The target was a ubiquitin-like domain-containing protein from leotiomyceta.

Target sequence: MDQQPQDNQAATAPPPTEHLNIKVTDNNNEVFFKIKRTTQLKKLMEAFCSRQGKDISAVRFLFDGTRVRQDDTPDTLDMADGDTLEVHQEQIGG

Starting antibody Fv, with its heavy chain (HC) and light chain (LC) each numbered sequentially: VH: QVQLVQSGAEVKKPGSSVKVSCKASGGTLTLYTIHWVRQAPGQGLEWIGRIRPKTDTTNYNQKFKGRATITADKSTSTAYMELSSLRSEDTAVYYCARQDNRGPGIFDYWGQGTLVTVSS VL: QIQLTQSPSSLSASVGDRVTITCSASSSVFYFYWYQQKPGKAPKAWIYYASYLVSGVPSRFSGSGSGTDYTLTISSLQPEDFATYYCQQRDSSLYTFGGGTKVEIK

Modelled complex:
């Protein structure tokens, strides 16, 4: 009589994360970056190219097949923790 | 607060197609990734693919690429999965599941499942 | 594509037993999850990031592992733990489940 039904709410998702780990790969190397969701991806792209000895103008970064612009953020791309950016060579004529 | 309600069971002939719906109530799709997972009788879970409704971008398990099509209608908060060229081995319960894009990536809410039976 | 191999495929244990389920990946993974599924029901989120319990999961459950080898442990099996447990890994765009481990209570 004094007992209420013990309804556990369905398991709830953890609270949103402010930082996320992004894997960046060019098929030979993988580097993980931890950044805030509001950080411009320009910083990540520059850091990856610097570490790998690449010219940033010679590569493009893709998220889900879509080219990442330097003013994009994890938030504007709706990225989740653990998402991958793929690095591809720009196709420069012949 | 969020429920994922799927369309009802279907019986299909080999070679036909099926389209299963997944309606999110009490929430919006634009903060989530919607996944489709199937389970054949007595078998394990198999990931089919996913959609991010905010950007309308999809990814598929290579096994289903070319046969599965995942779409979303933001105005009705409904995701869809269509599987074409059905075979008997496609008989399974098909689930939709939600991933909060801001969370750790676990599928935190699942639809009730839709039994699709493919028989001649 | 990463393959996950769960072991054993099934087991029987008594109430109070310590149960350990393993999941091996064909290559190293960073994002690793466990789900519980009871007969006739959809799976439930159980453990995220290999070791963190989803809210409401009893503290007798634990997860561990890194790289290719992961475990789920039930320190003292209870009757309500009768279920099938699935491991899952993810890449940014691709997801894989293990084959499942059915836990039966004697």
């Amino acid at each position: 009589m004094d007992q209420q039904p013990q309804d556990n709410q369905a398991a709830t998702a953890p609270p949103p994360t402010e930082h996320l780990n992004i894997k960046v790969t060019d098929n030979n190397n993988e580097v993980f970056f931890k950044i805030k969701r509001t950080t411009q991806l320009k910083k990540l792209m520059e850091a990856f190219c610097s570490r790998q000895g690449k010219d940033i103008s010679a590569v493009r970064f893709l998220f889900d097949g879509t080219r990442v612009r330097q003013d994009d953020t994890p938030d504007t791309l709706d990225m989740a923790d653990g998402d991958t950016l793929e690095v591809h060579q720009e196709q420069i004529g012949g | 607060q969020v429920q994922l309600v799927q369309s009802g069971a279907e019986v299909k002939k080999p070679g036909s197609s099926v389209k299963v719906s997944c309606k999110a109530s009490g929430g919006t799709l634009t903060l989530y990734t919607i996944h489709w997972v199937r389970q054949a009788p007595g078998q394990g879970l198999e990931w089919i693919g996913r959609i991010r409704p905010k950007t309308d971008t999809t990814n598929y398990n290579q096994k289903f690429k070319g046969r599965a099509t995942i779409t979303a209608d933001k105005s009705t908060s409904t995701a869809y999965m269509e599987l074409s060229s059905l075979r008997s081995e496609d008989t399974a319960v098909y689930y939709c599941a939600r991933q909060d894009n801001r969370g750790p990536g676990i599928f935190d809410y699942w639809g009730q499942g839709t039994l699709v039976t493919v028989s001649s | 594509q990463i393959q996950l191999t769960q072991s054993p495929s099934s087991l029987s244990a008594s109430v109070g037993d310590r149960v350990t389920i393993t999941c091996s990946a064909s290559s190293s993974v960073f994002y690793f999850y466990w789900y519980q599924q009871k007969p006739g029901k959809a799976p439930k989120a159980w453990i995220y990031y290999a070791s963190y319990l989803v809210s409401g999961v009893p503290s007798r459950f634990s997860g561990s592992g890194s790289g290719t080898d992961y475990t789920l442990t039930i320190s003292s099996l209870q009757p309500e733990d009768f279920a099938t447990y699935y491991c899952q890994q993810r890449d940014s765009s691709l997801y894989t489940f293990g084959g499942g481990t059915k836990v039966e209570i004697k």

Every structure and outcome here came from computational prediction, with no affinity ever measured.

The first mutant, HC p.Asp108Gly + LC p.Arg90Leu, was expected to hurt binding relative to the starting design, which remained the parent. LC Arg90 in CDR-L3 had formed a salt bridge with target Asp83 and a hydrogen bond to the backbone of target Asp81, while HC Asp108 in CDR-H3 had only grazed target Ala11. The mutant could not be placed reliably on the target, and neither substitution could be blamed individually.

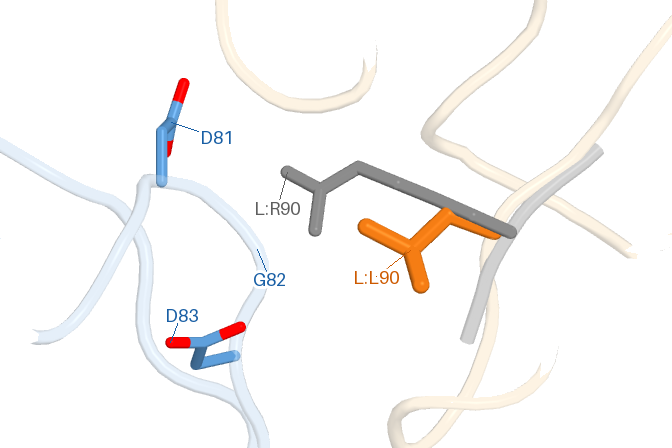
LC p.Arg90Leu is overlaid on the parent's pose near target Asp81, Gly82 and Asp83, with the old side chain gray, the new one orange and target residues blue. Dashes in these pictures mark polar contacts in a single prediction; only those that persist from model to model count as bonds in the text.

HC p.Gly103Glu, in CDR-H3, was also expected to hurt. The glycine had made marginal contact with target Asp81, and the mutant's position was uncertain. Glutamate may have brought unwelcome bulk and negative charge near that aspartate, or restricted a loop that relied on glycine's flexibility.

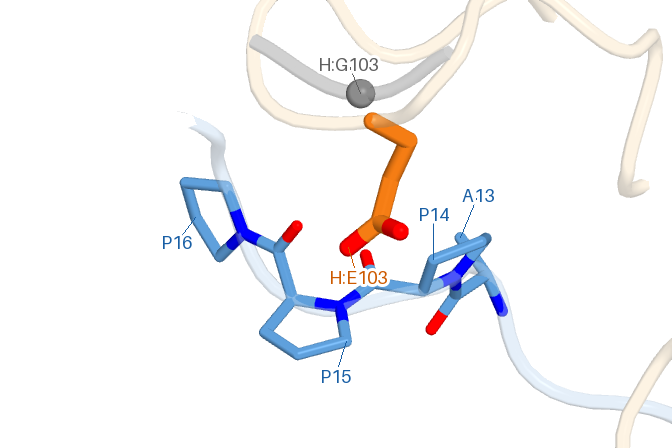
HC p.Gly103Glu is overlaid on the parent's pose beside target Ala13, Pro14, Pro15 and Pro16.

Little change was expected from LC p.Ser55Thr, and the parent was retained. Neither serine nor threonine held a lasting target contact from this CDR-L2 position. Although the pose shifted, the extra methyl group apparently had nothing to engage.

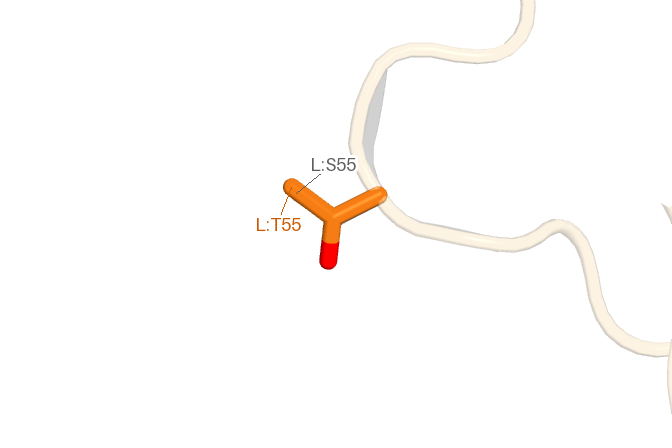
LC p.Ser55Thr is shown with the parent laid onto the mutant's pose and no target residue near enough to draw.

The combination HC p.Arg102Pro + LC p.Asp91Leu was expected to hurt. HC Arg102 in CDR-H3 had rested against target Arg37 despite their shared positive charge, and LC Asp91 in CDR-L3 had brushed target Lys23. No dependable pose emerged, so this mutant could not distinguish the effect of proline in one loop from that of leucine in the other.

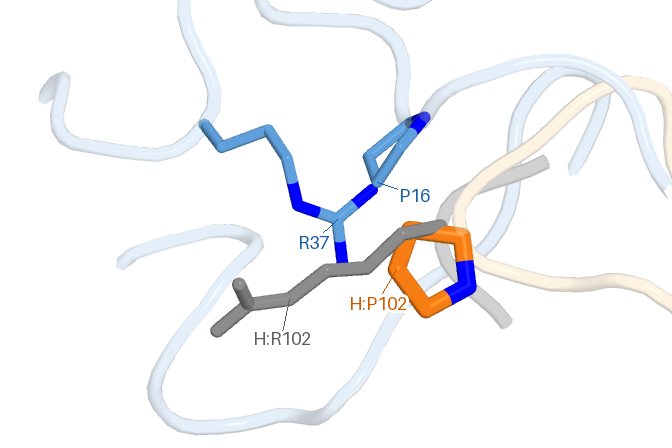
HC p.Arg102Pro is overlaid on the parent's pose next to target Pro16 and Arg37.

HC p.Leu31Gly + LC p.Ser93Gly was expected to help greatly, and this mutant became the parent. In CDR-H1, HC Leu31 had lacked a stable contact, whereas the glycine used its backbone to hydrogen-bond with target Asp78. In CDR-L3, the faint contact between LC Ser93 and target Asp64 disappeared. The pose shifted, bringing HC Arg52 against target Asp78, while HC Asn101 exchanged its packing on that aspartate for a hydrogen bond to its backbone and settled against target Ala80. Removing the leucine may have let the HC approach more closely, but neither substitution was tested alone.

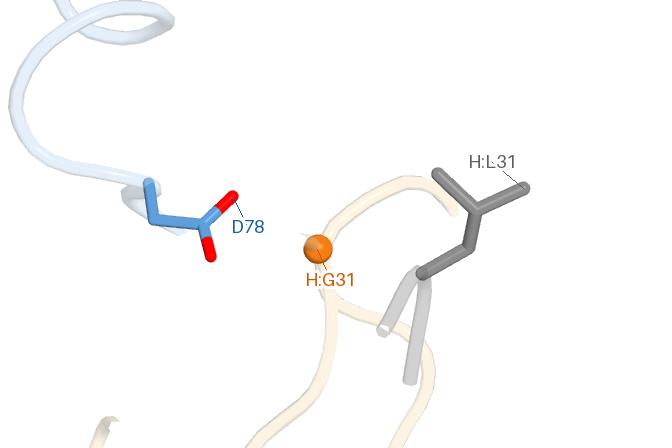
HC p.Leu31Gly is shown with target Asp78.

In CDR-H2, HC p.Thr55Ile was expected to help and was carried forward. Threonine had lain against target Leu77; isoleucine kept that contact and also reached target Phe63. Both side chains branch at the beta carbon, but isoleucine is larger and wholly nonpolar, which probably suited this hydrophobic patch on a largely acidic surface.

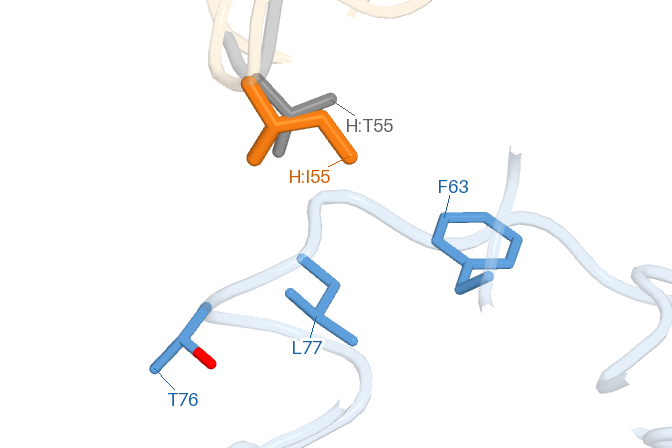
HC p.Thr55Ile appears alongside target Phe63, Thr76 and Leu77.

One position earlier, HC p.Lys54Tyr was expected to hurt severely. The parent's lysine had hydrogen-bonded to the backbone of target Asp75 and leaned on target Asp78. With tyrosine, no trustworthy pose was obtained. A flexible, positively charged side chain plausibly fitted between these acidic residues better than a rigid, neutral ring.

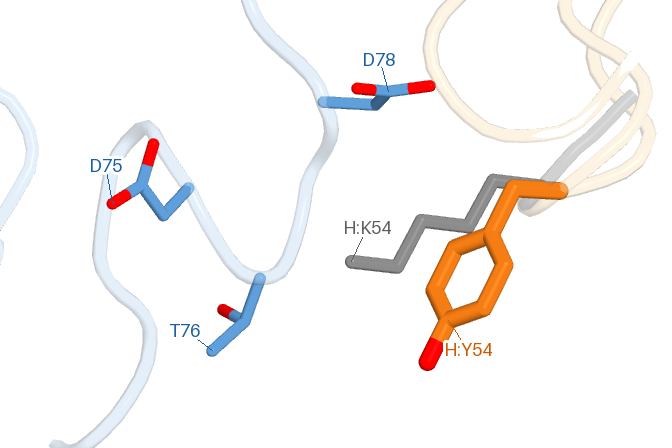
HC p.Lys54Tyr is overlaid on the parent's pose near target Asp75, Thr76 and Asp78.

Together, LC p.Val54Thr + LC p.Arg90Met were expected to help, and both entered the parent. LC position 54, in CDR-L2, made no persistent contact with either side chain. LC Arg90, which by now had only its hydrogen bond to the backbone of target Asp81, gave way to a methionine lying against target Gly82. Elsewhere, HC Arg50 gained a salt bridge to target Asp83, and HC Arg52 lost one to target Asp64. Methionine may have fitted well over the surface that a glycine leaves open, although its contribution was not separated from the threonine's.

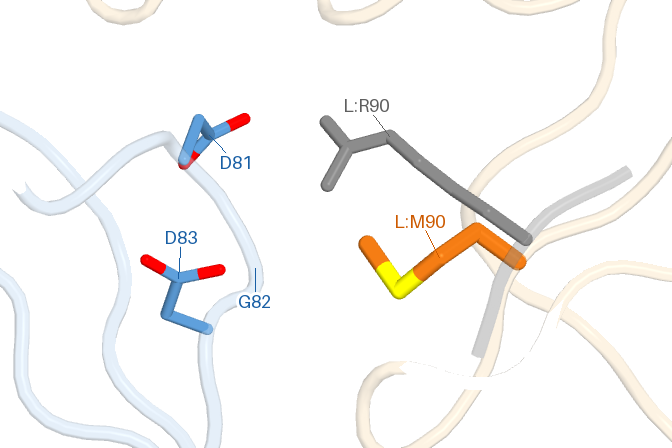
LC p.Arg90Met is shown beside target Asp81, Gly82 and Asp83.

Adding a methyl group through HC p.Gly31Ala was expected to hurt. The backbone hydrogen bond to target Asp78 dwindled to a glancing contact, and LC Leu53 lost its packing against target Ala10. Since neither leucine nor alanine had made this bond, the likely requirement was a close approach or backbone conformation most accessible to glycine.

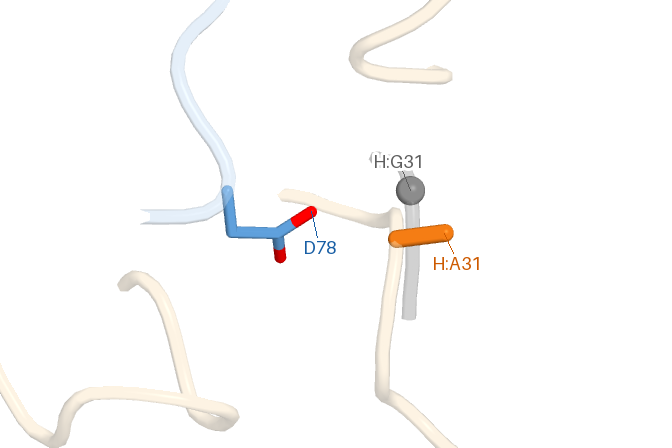
HC p.Gly31Ala appears with target Asp78.

The neighbouring CDR-H1 substitution, HC p.Tyr32His, was expected to be roughly neutral and was not kept. Both rings merely skimmed target Asp78. With so little interaction to begin with, exchanging one aromatic side chain for another seemed to matter little.

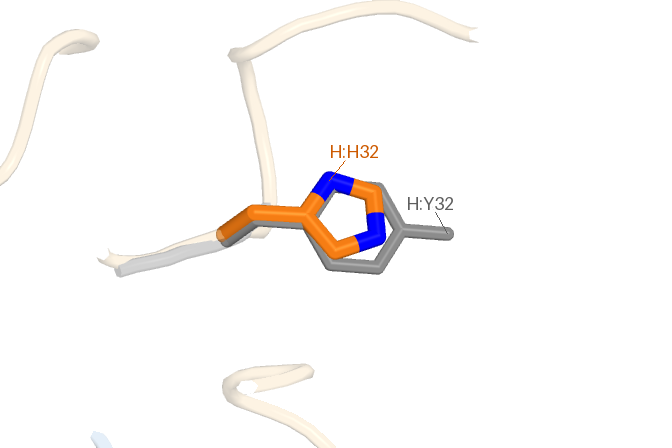
HC p.Tyr32His is shown with no target residue within drawing distance.

HC p.Ile55Ser was expected to hurt. Where isoleucine had covered target Phe63 and Leu77, serine scarcely reached the leucine. The pose moved, costing HC Arg50 its salt bridge with target Asp83 and HC Arg52 its hydrogen bond to the backbone of target Asp78, while LC Leu53 slid from target Ala10 to Ala11. Together with the threonine comparison, this suggested that nonpolar bulk here supported the interface.

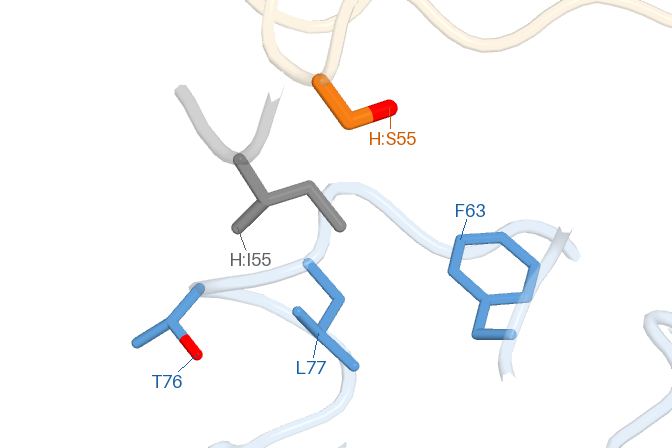
HC p.Ile55Ser is shown near target Phe63, Thr76 and Leu77.

For HC p.Lys54Arg + HC p.Arg102Tyr, the expectation was that the pair would hurt. HC Arg54 reproduced the lysine's contacts with target Asp75 and Asp78. HC Tyr102 stayed against target Arg37 and removed the closeness of like charges, but offered only a hydrogen bond to target Asp75, where this parent's arginine formed a salt bridge. Losing that bridge may have outweighed any relief from repulsion, though a cost from the other substitution could not be excluded.

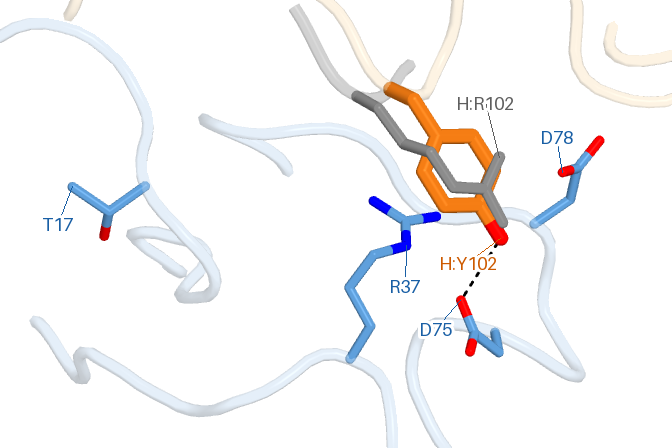
HC p.Arg102Tyr appears among target Thr17, Arg37, Asp75 and Asp78.

Placing arginines in CDR-H2 with HC p.Ile55Arg + HC p.Thr57Arg was expected to hurt. HC Arg55 retained contact with target Leu77 but not Phe63. HC Arg57 still lay against target Asp64, yet lost the threonine's hydrogen bond to it, instead touching and hydrogen-bonding to target Thr66. As the pose shifted, HC Gly31 and HC Asn101 each lost a hydrogen bond with target Asp78, and HC Arg50 lost its bridge to target Asp83. Extra positive charge apparently could not compensate for a disturbed fit, even on an acidic target surface.

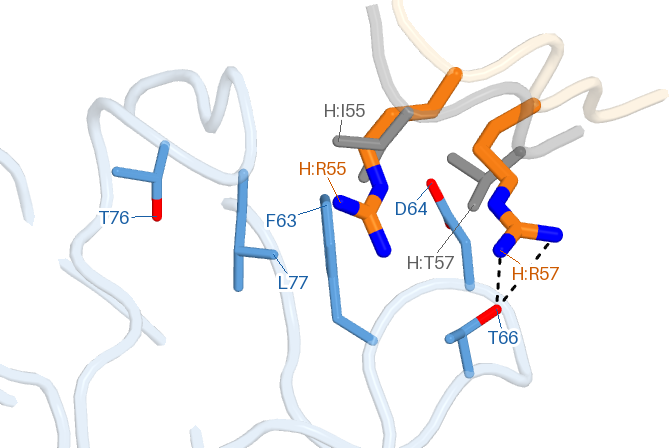
HC p.Ile55Arg + HC p.Thr57Arg is shown with target Phe63, Asp64, Thr66, Thr76 and Leu77.

The mutant HC p.Arg102Pro + LC p.Ser92Gly was expected to hurt badly. Proline remained against target Arg37 but could not pair with target Asp75. In CDR-L3, glycine gave up the serine's hydrogen bond to target Lys23, keeping only slight contact with it and target Thr84. The surrounding network also rearranged: losses included the bonds from HC Gly31 to target Asp78 and from HC Arg50 to target Asp83. New interactions of HC Arg52 with target Asp64, and of HC Asn101 with target Arg37 and Met79, seemingly did not make up the difference.

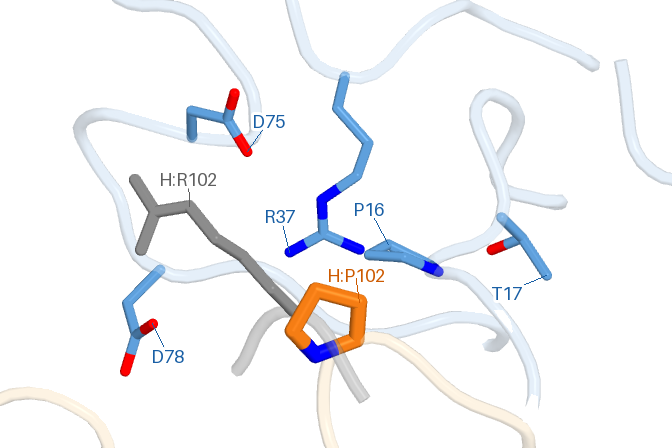
HC p.Arg102Pro is shown among target Pro16, Thr17, Arg37, Asp75 and Asp78.

On its own, HC p.Arg102Pro was still expected to hurt greatly, so the proline was sufficient for a large predicted loss. The salt bridge to target Asp75 vanished, and contact with target Arg37 became tenuous. The backbone of HC Asn101 lost its hydrogen bond to that arginine, and LC Phe30 and LC Leu53 came away from target Phe32 and Ala10, although HC Arg52 regained its bridge to target Asp64. Proline probably both removed a useful charge and constrained CDR-H3, which would explain why it fared worse than the tyrosine-containing mutant.

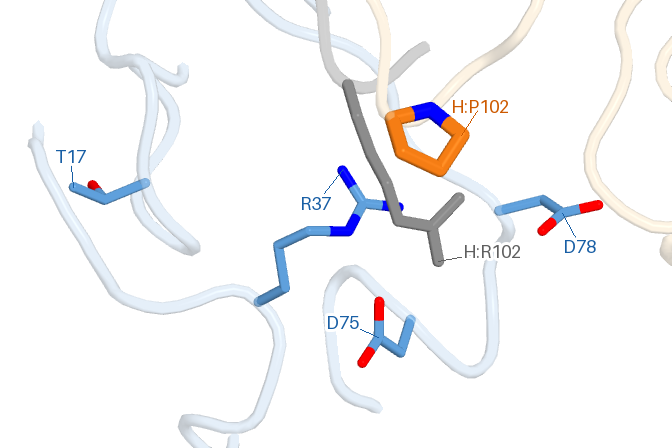
HC p.Arg102Pro appears beside target Thr17, Arg37, Asp75 and Asp78.

LC p.Tyr49Arg, in CDR-L2, was expected neither to help nor to hurt appreciably, and the parent stood. A hydrogen bond to target Asp81 became a salt bridge. LC Phe30 gained packing against target Asn21, Lys23 and Gly82, while LC Leu53 lost contact with target Ala10. The contacts did not explain the absence of a gain, though the cost of stripping water from charged groups can offset a new ion pair.

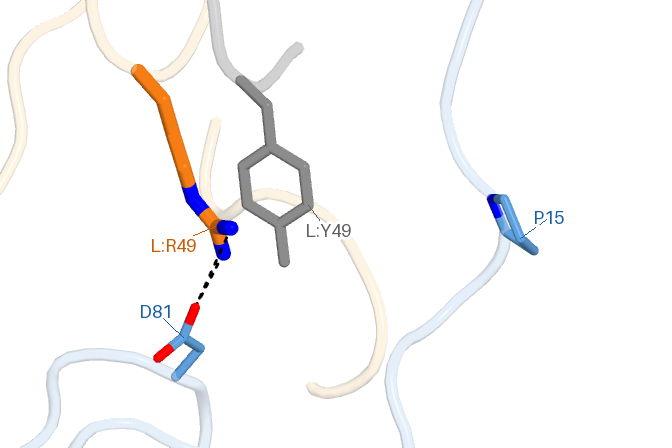
LC p.Tyr49Arg is shown with target Pro15 and Asp81.

The best design overall carried HC p.Leu31Gly + HC p.Thr55Ile + LC p.Val54Thr + LC p.Arg90Met + LC p.Ser93Gly. Collectively, these substitutions were expected to help greatly relative to the start, and the interface was predicted with confidence.

Its sequence was: VH: QVQLVQSGAEVKKPGSSVKVSCKASGGTLTGYTIHWVRQAPGQGLEWIGRIRPKIDTTNYNQKFKGRATITADKSTSTAYMELSSLRSEDTAVYYCARQDNRGPGIFDYWGQGTLVTVSS VL: QIQLTQSPSSLSASVGDRVTITCSASSSVFYFYWYQQKPGKAPKAWIYYASYLTSGVPSRFSGSGSGTDYTLTISSLQPEDFATYYCQQMDSGLYTFGGGTKVEIK

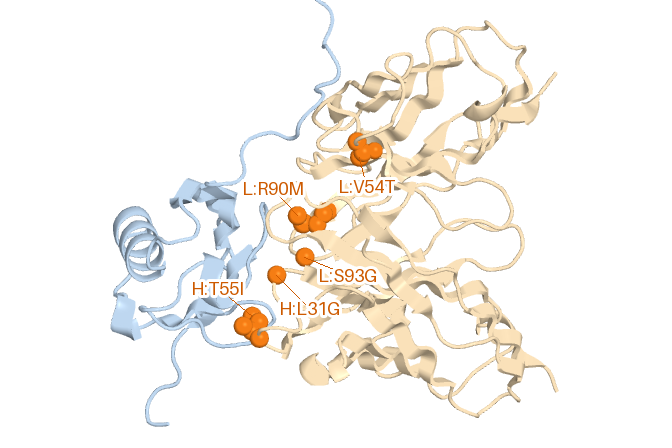
The whole final complex is shown with the target pale blue, the binder pale orange and the side chains that differ from the start as orange spheres.

The predictions favored a binder that met the target's acidic loops with well-placed basic and polar groups. HC Arg50 paired with target Asp64 and Asp83, HC Arg52 with target Asp83, and HC Arg102 with target Asp75, while HC Thr57 hydrogen-bonded to target Asp64. Target Asp78 was a focal point, engaged by HC Arg52, Lys54 and Asn101 and by the backbone of HC position 31, where glycine was preferred. At HC position 55, the predictions favored a hydrophobic side chain such as isoleucine, large enough to span target Phe63 and Leu77.

On the LC, the favored design placed aromatic rings, Phe30 and Tyr48, against target Phe32 and Pro14. LC Tyr31 and Tyr49 hydrogen-bonded to target Asp81, with arginine tolerated in place of the latter, and LC Asp91 and Ser92 offered polar partners to target Lys23. LC Met90 covered target Gly82, although its benefit was seen only alongside LC Thr54.

The predictions argued most strongly against proline at HC position 102 and tyrosine at HC position 54. They also disfavored even a small side chain at HC position 31, glutamate at HC position 103, a small polar residue at HC position 55, and extra CDR-H2 arginines that came at the expense of existing packing and hydrogen bonds.